User: The target is Transcription regulator PadR N-terminal domain-containing protein.

Target sequence: MTLNRKFFLGFIRIHILHKASQGEIYGVQMIKELENHGYEVSPGTMYPILHALEREGFLKSRKENVQGKIRKYYRITGKGQKILTESRKKVSELTREIMV

Starting nanobody, numbered sequentially along the chain: QVQLQESGGGLVQAGDSLRLSCTTSGSTSRLILIGWFRQAPGEEREFGASILYFGMTLYADSVKGRFTISRDNAKNTVYLQMNSLKAEDTAVYYCAALFPTDRDYSSFRVYWGQGTQVTVSS

Co-folded model of the target and the binder:
Amino acid sequence: MTLNRKFFLGFIRIHILHKASQGEIYGVQMIKELENHGYEVSPGTMYPILHALEREGFLKSRKENVQGKIRKYYRITGKGQKILTESRKKVSELTREIMV
Amino acid sequence: QVQLQESGGGLVQAGDSLRLSCTTSGSTSRLILIGWFRQAPGEEREFGASILYFGMTLYADSVKGRFTISRDNAKNTVYLQMNSLKAEDTAVYYCAALFPTDRDYSSFRVYWGQGTQVTVSS
């Protein structure tokens, strides 16, 4: 059970870092993208993950006023990019173990 | 339930290119990835390339730089572009899709296609 939870959380973290490497992201965007793929991820799950990634130095945030609402945008850091690159290798290993 | 159908295999010369297609039918909700695996005669099936649901691509070292996986969502099709083919690339190529079997991701299921033969003569 706990190992498989780490699996899913690992994919969500990699997904966030991958999207952040392509441009700034925000929480509602990520929730909607996951939902479009059939993954139900609540704000109570998403925002702690974003917070942890920023605390670990993988993301950096800024705030912006968008249509009268404050939105927190995240960008990937150099440290985040390094971890994303390393994560590709781990996902490959895991995929081989599950699928073959 | 998802069904996968490969196409595009054949006989080619070393150095040639070939594009494989994997068309999906059925639901792709909660799809984790679609990938290409290959099996040469007398060998175990091995990973070639995969594309995750969010677009990240992964490659085995043996094909990196020569093969490119891509996706056309409008056609429900994943492609494997194989360039600079070598005799060692001769294999049956299988498309496979990985899904969770529950909502807490405690277990997974793999759906396989029937395979398509690729033969590279020297």

Advisor: All structures here are computed, and every verdict on binding comes from a predicted interface, not a measurement.

User: What does S106T do in the nanobody's CDR3?

Advisor: The design ranks about the same. Serine and threonine both rest against target N4, so the extra methyl seems to add little. The starting design stays.

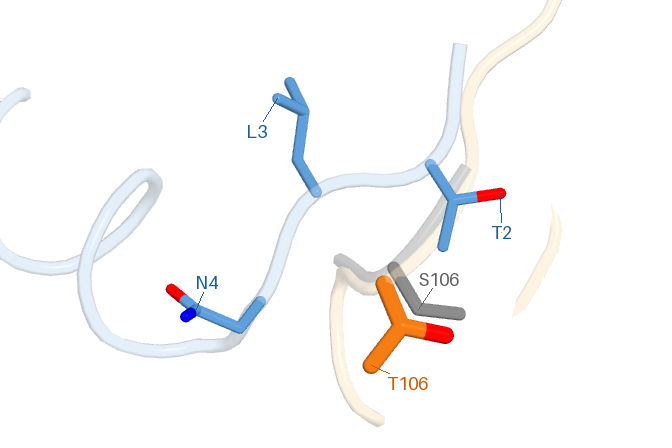
S106T near target T2, L3 and N4, with the old side chain gray, the new one orange and target residues blue. Here and below, any dashes link polar atoms that lie close in one sampled model; some don't hold up in repeat predictions, and the text doesn't count them.

User: And Y53F, in CDR2?

Advisor: Predicted affinity falls, so tyrosine stays. Both rings touch target L34, H37 and Y39, but only tyrosine contacts H15 and hydrogen-bonds to it. Losing the hydroxyl probably accounts for the drop.

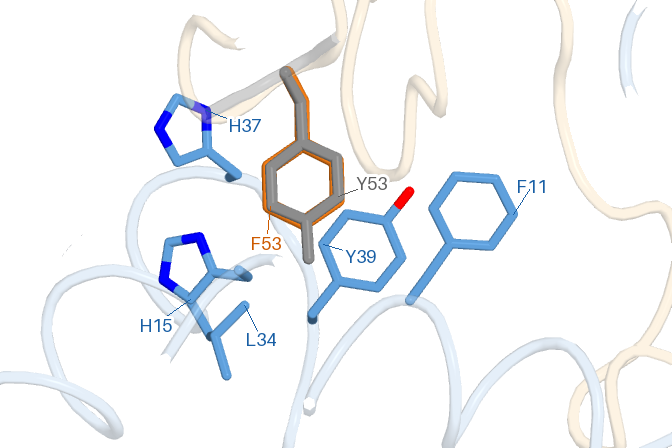
Y53F with target H15, L34, H37 and Y39.

User: What about A97V, at the base of CDR3?

Advisor: The predicted effect is neutral, and the edit is dropped. Either residue only grazes target M99, while gains and losses elsewhere appear to cancel.

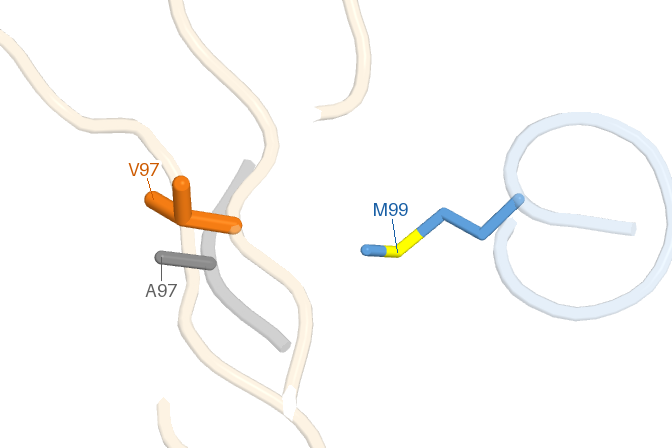
A97V beside target M99.

User: How does G55V fare in CDR2?

Advisor: It ranks far lower and is discarded. Glycine only skims target H18, and valine yields no reliable model of the complex. The loop may need glycine's flexibility or small size, though contacts cannot confirm that.

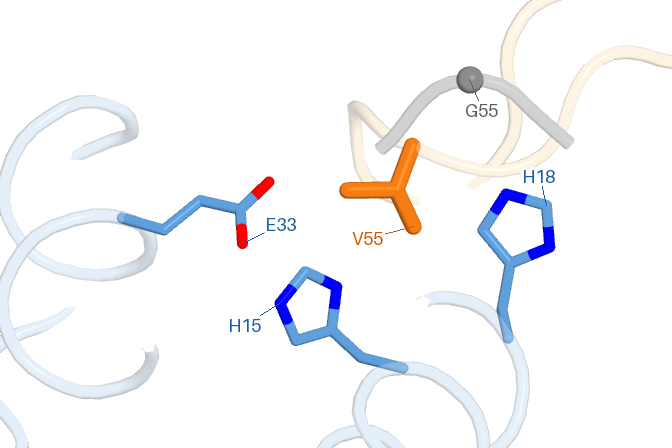
G55V near target H15, H18 and E33.

User: What happens with A96P, where CDR3 begins?

Advisor: Predicted affinity rises, making this the best design so far. Alanine hardly reaches target M99, whereas proline's nonpolar ring sits against it. In CDR1, binder I32 gains target F8 and Y39, and binder L33 gains F11, though a few other contacts go. Proline may help both by filling space and by stiffening the loop's base.

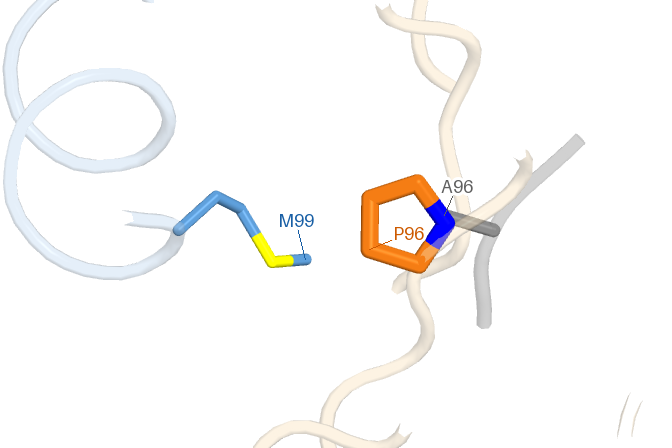
A96P beside target M99.

User: The next step pairs F54G in CDR2 with F108Y in CDR3.

Advisor: The predicted effect is strongly negative, and neither is kept. Binder F54 normally lies against target I14, H15 and H18, and binder F108 against L3, N4, F7 and F8. Removing one ring and adding a hydroxyl to the other leaves no dependable docking arrangement, and either edit could be responsible.

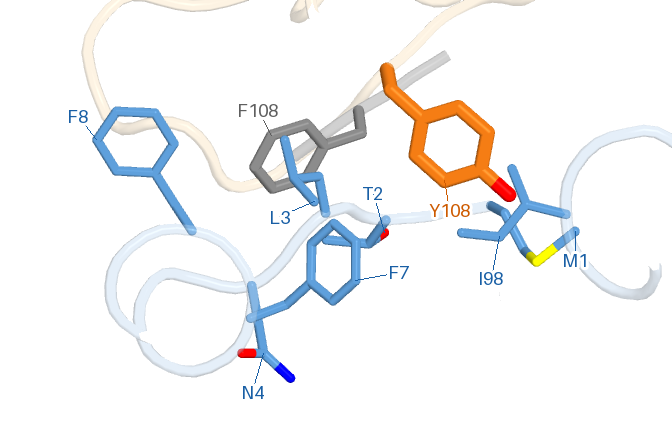
F108Y with target L3, N4, F7 and F8.

User: What about P100V, in CDR3?

Advisor: It is predicted to strengthen binding and joins A96P in the best design so far. Proline has no lasting contact, while valine meets target F8 and Y39, aromatic rings that suit a nonpolar partner. Binder R30 also gains a hydrogen bond to target G38's backbone. These gains apparently outweigh the losses, including binder R103's salt bridge with target E40.

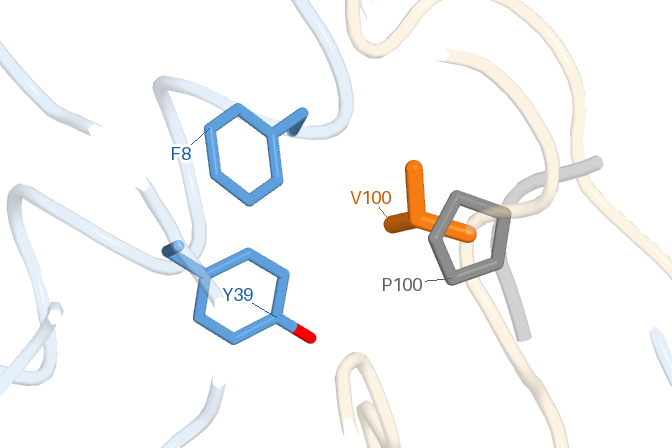
P100V with target F8 and Y39.

User: And F54Q together with V110F in CDR3?

Advisor: Predicted affinity falls sharply, so both are dropped. Glutamine keeps target H15 and H18 but loses nonpolar I14, and binder L52, T57 and L98 each lose a contact. Position 110 touches target I98 and M99 either way. That casts suspicion on F54Q without isolating it.

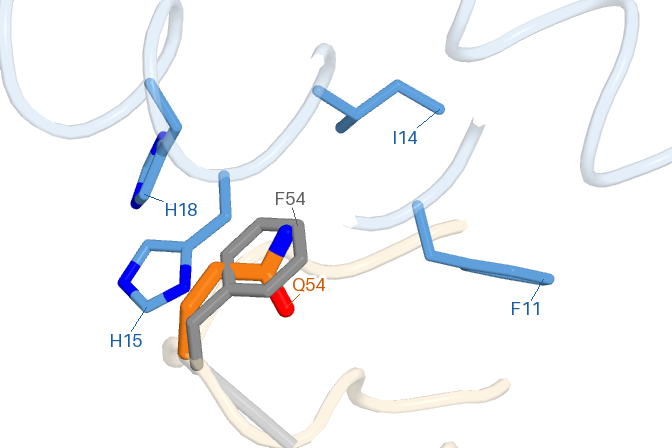
F54Q with target I14, H15 and H18.

User: What does F54I do alone?

Advisor: It ranks far lower, so phenylalanine stays. Isoleucine also holds target H15 and H18 but misses I14. Being hydrophobic is evidently not enough: this helix face seems to need the ring's reach and flat shape.

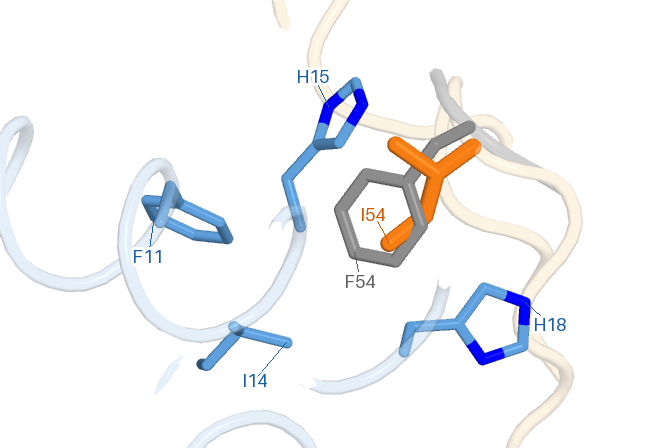
F54I with target I14, H15 and H18.

User: How about I32L, in CDR1?

Advisor: Predicted affinity holds level, and isoleucine remains. Both isomers lie against target F8 and F11, suggesting that this aromatic patch accepts either branching pattern.

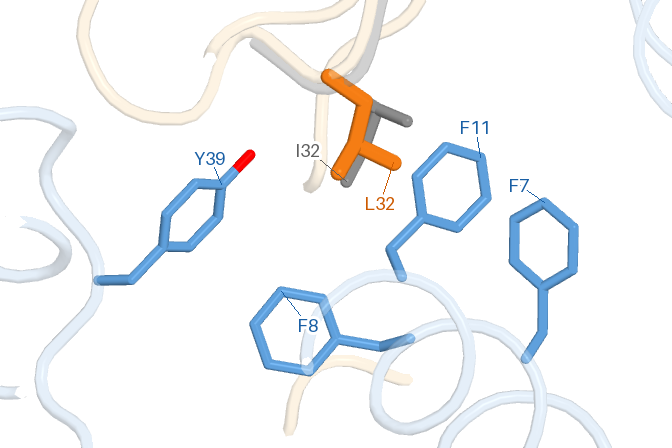
I32L with target F7, F8, F11 and Y39.

User: And T57Q, in CDR2?

Advisor: The ranking is essentially unchanged, and the edit is not adopted. Threonine's backbone hydrogen-bonds to target R88, whereas glutamine only brushes that residue. The bond therefore looks dispensable.

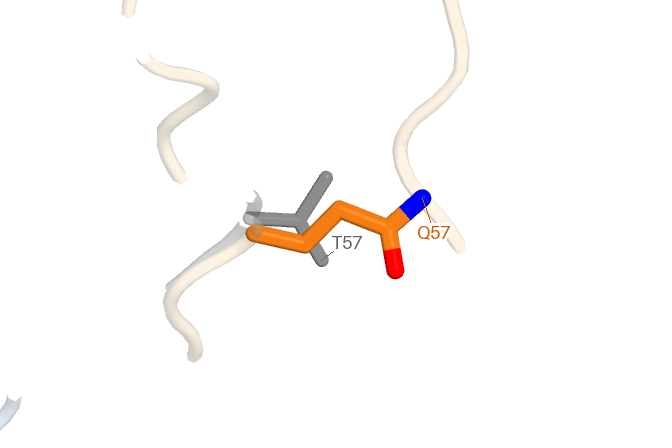
T57Q, with no target residue close enough to draw.

User: What comes of F54S with Y105R in CDR3?

Advisor: The pair is predicted to weaken binding greatly and is set aside. Binder Y105 normally contacts target F8 and Y39 and hydrogen-bonds to E40's backbone. With both binder rings replaced by polar side chains, the complex cannot be modelled with confidence. Losing F54 could suffice, so arginine's share is unknown.

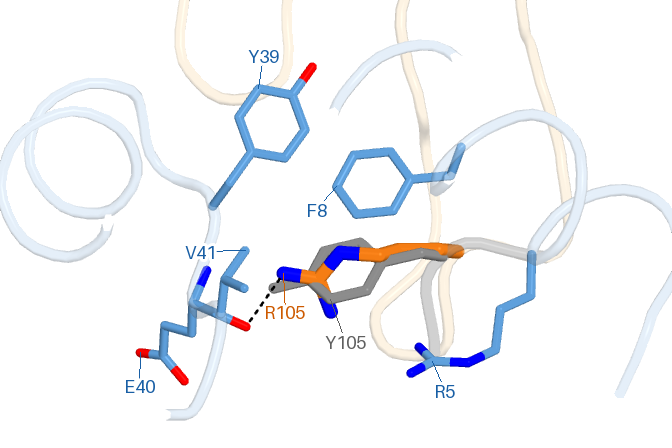
Y105R with target R5, F8, Y39 and E40.

User: What about S29F in CDR1 with Y105G?

Advisor: The predicted effect is heavily negative, so neither carries forward. At position 29, serine skims target H37 and G38, and phenylalanine settles against G38. Glycine at 105 gives up target Y39 and the bond to E40, just grazing N4 and F8. Losing tyrosine is a plausible cause, but the edits are not separated.

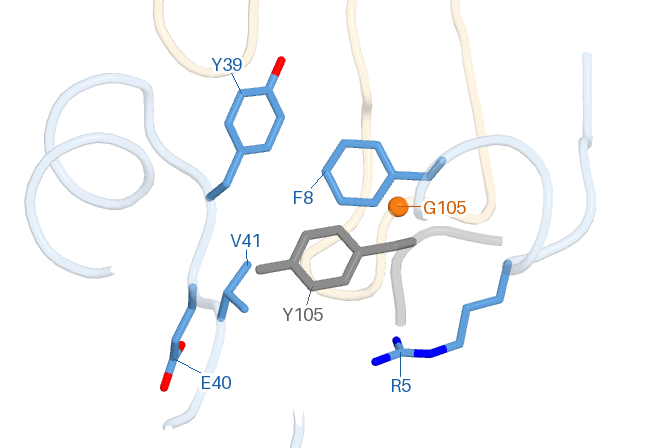
Y105G with target R5, F8, Y39 and E40.

User: And S29L with L58V in CDR2?

Advisor: This ranks higher and becomes the best design so far. Leucine at 29 turns serine's faint touch on target H37 and G38 into real packing. Valine at 58 keeps target R88 and V91 and adds S92, perhaps because a shorter side chain sits more snugly on that helix. Either or both could supply the gain.

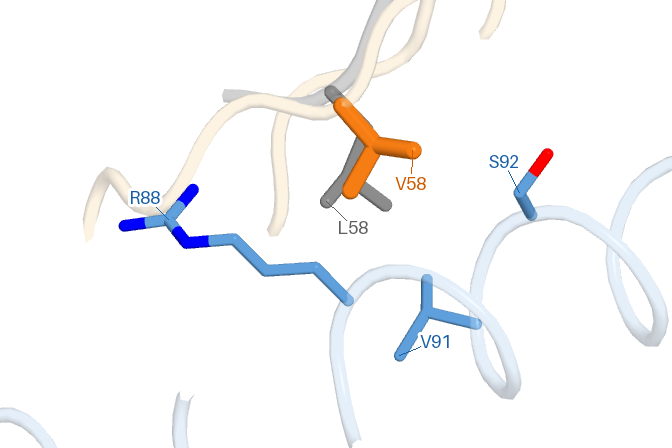
L58V with target R88, V91 and S92.

User: What does L98Q do in CDR3?

Advisor: Predicted affinity falls, and leucine stays. It touches target F7 and I98, while glutamine keeps only I98. Binder I32 also loses target F8. A polar amide probably suits this oily patch poorly.

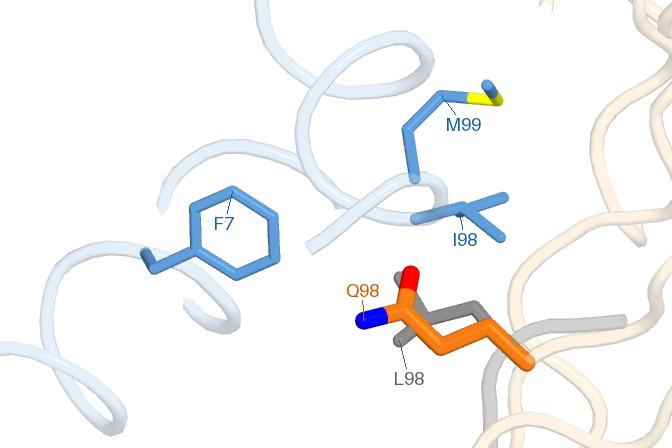
L98Q with target F7, I98 and M99.

User: What if I32L and S106T come together?

Advisor: The predicted effect is neutral, as with each alone, and neither is kept. Position 32 retains target F8 and F11. Threonine keeps N4 and adds R5 and a backbone hydrogen bond with L3. Binder F108 gains a backbone bond with target M1, but binder D104 loses its bond to R5. Extra contacts on this terminal stretch seem worth little.

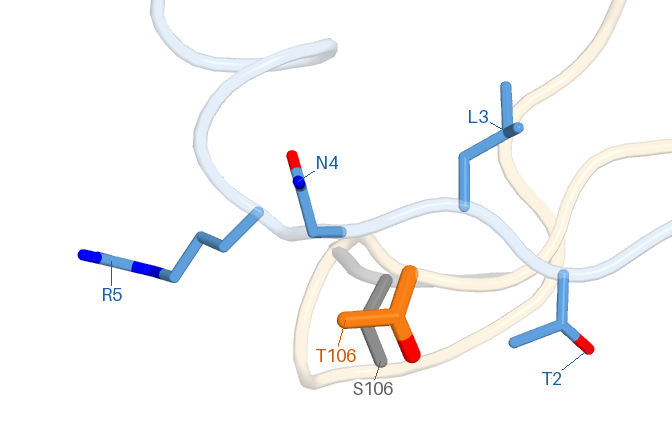
S106T with target T2, L3, N4 and R5.

User: Which design is best overall?

Advisor: The one carrying S29L, L58V, A96P and P100V. It ranks far higher than the start, and its interface is predicted with confidence.

Final sequence: QVQLQESGGGLVQAGDSLRLSCTTSGSTLRLILIGWFRQAPGEEREFGASILYFGMTVYADSVKGRFTISRDNAKNTVYLQMNSLKAEDTAVYYCPALFVTDRDYSSFRVYWGQGTQVTVSS

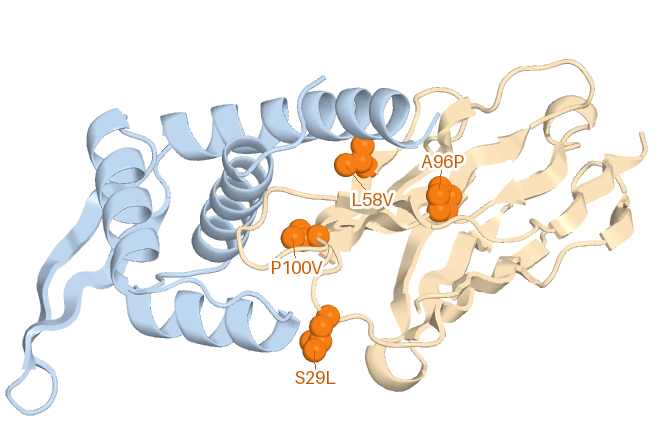
The final complex, with the target pale blue, the binder pale orange and side chains that differ from the start as orange spheres.

User: So what does this target want from a binder?

Advisor: The predictions favor aromatic residues in CDR2: F54 across target I14, H15 and H18, and Y53 with its hydroxyl bonded to H15, followed by glycine at 55.

Elsewhere they favor close nonpolar packing: binder P96 on target M99, binder L98 on target F7 and I98, binder V100 on target F8 and Y39, and isoleucine or leucine at 32 on target F8 and F11. Binder L29 and V58 are favored as a pair. Binder Y105 and F108 also cover target F8 and look worth keeping, though neither is changed alone.

The predictions argue against replacing the ring at binder position 54, removing the hydroxyl at 53, or putting valine at 55 or glutamine at 98. The edits tried at 57, 97 and 106 make little predicted difference.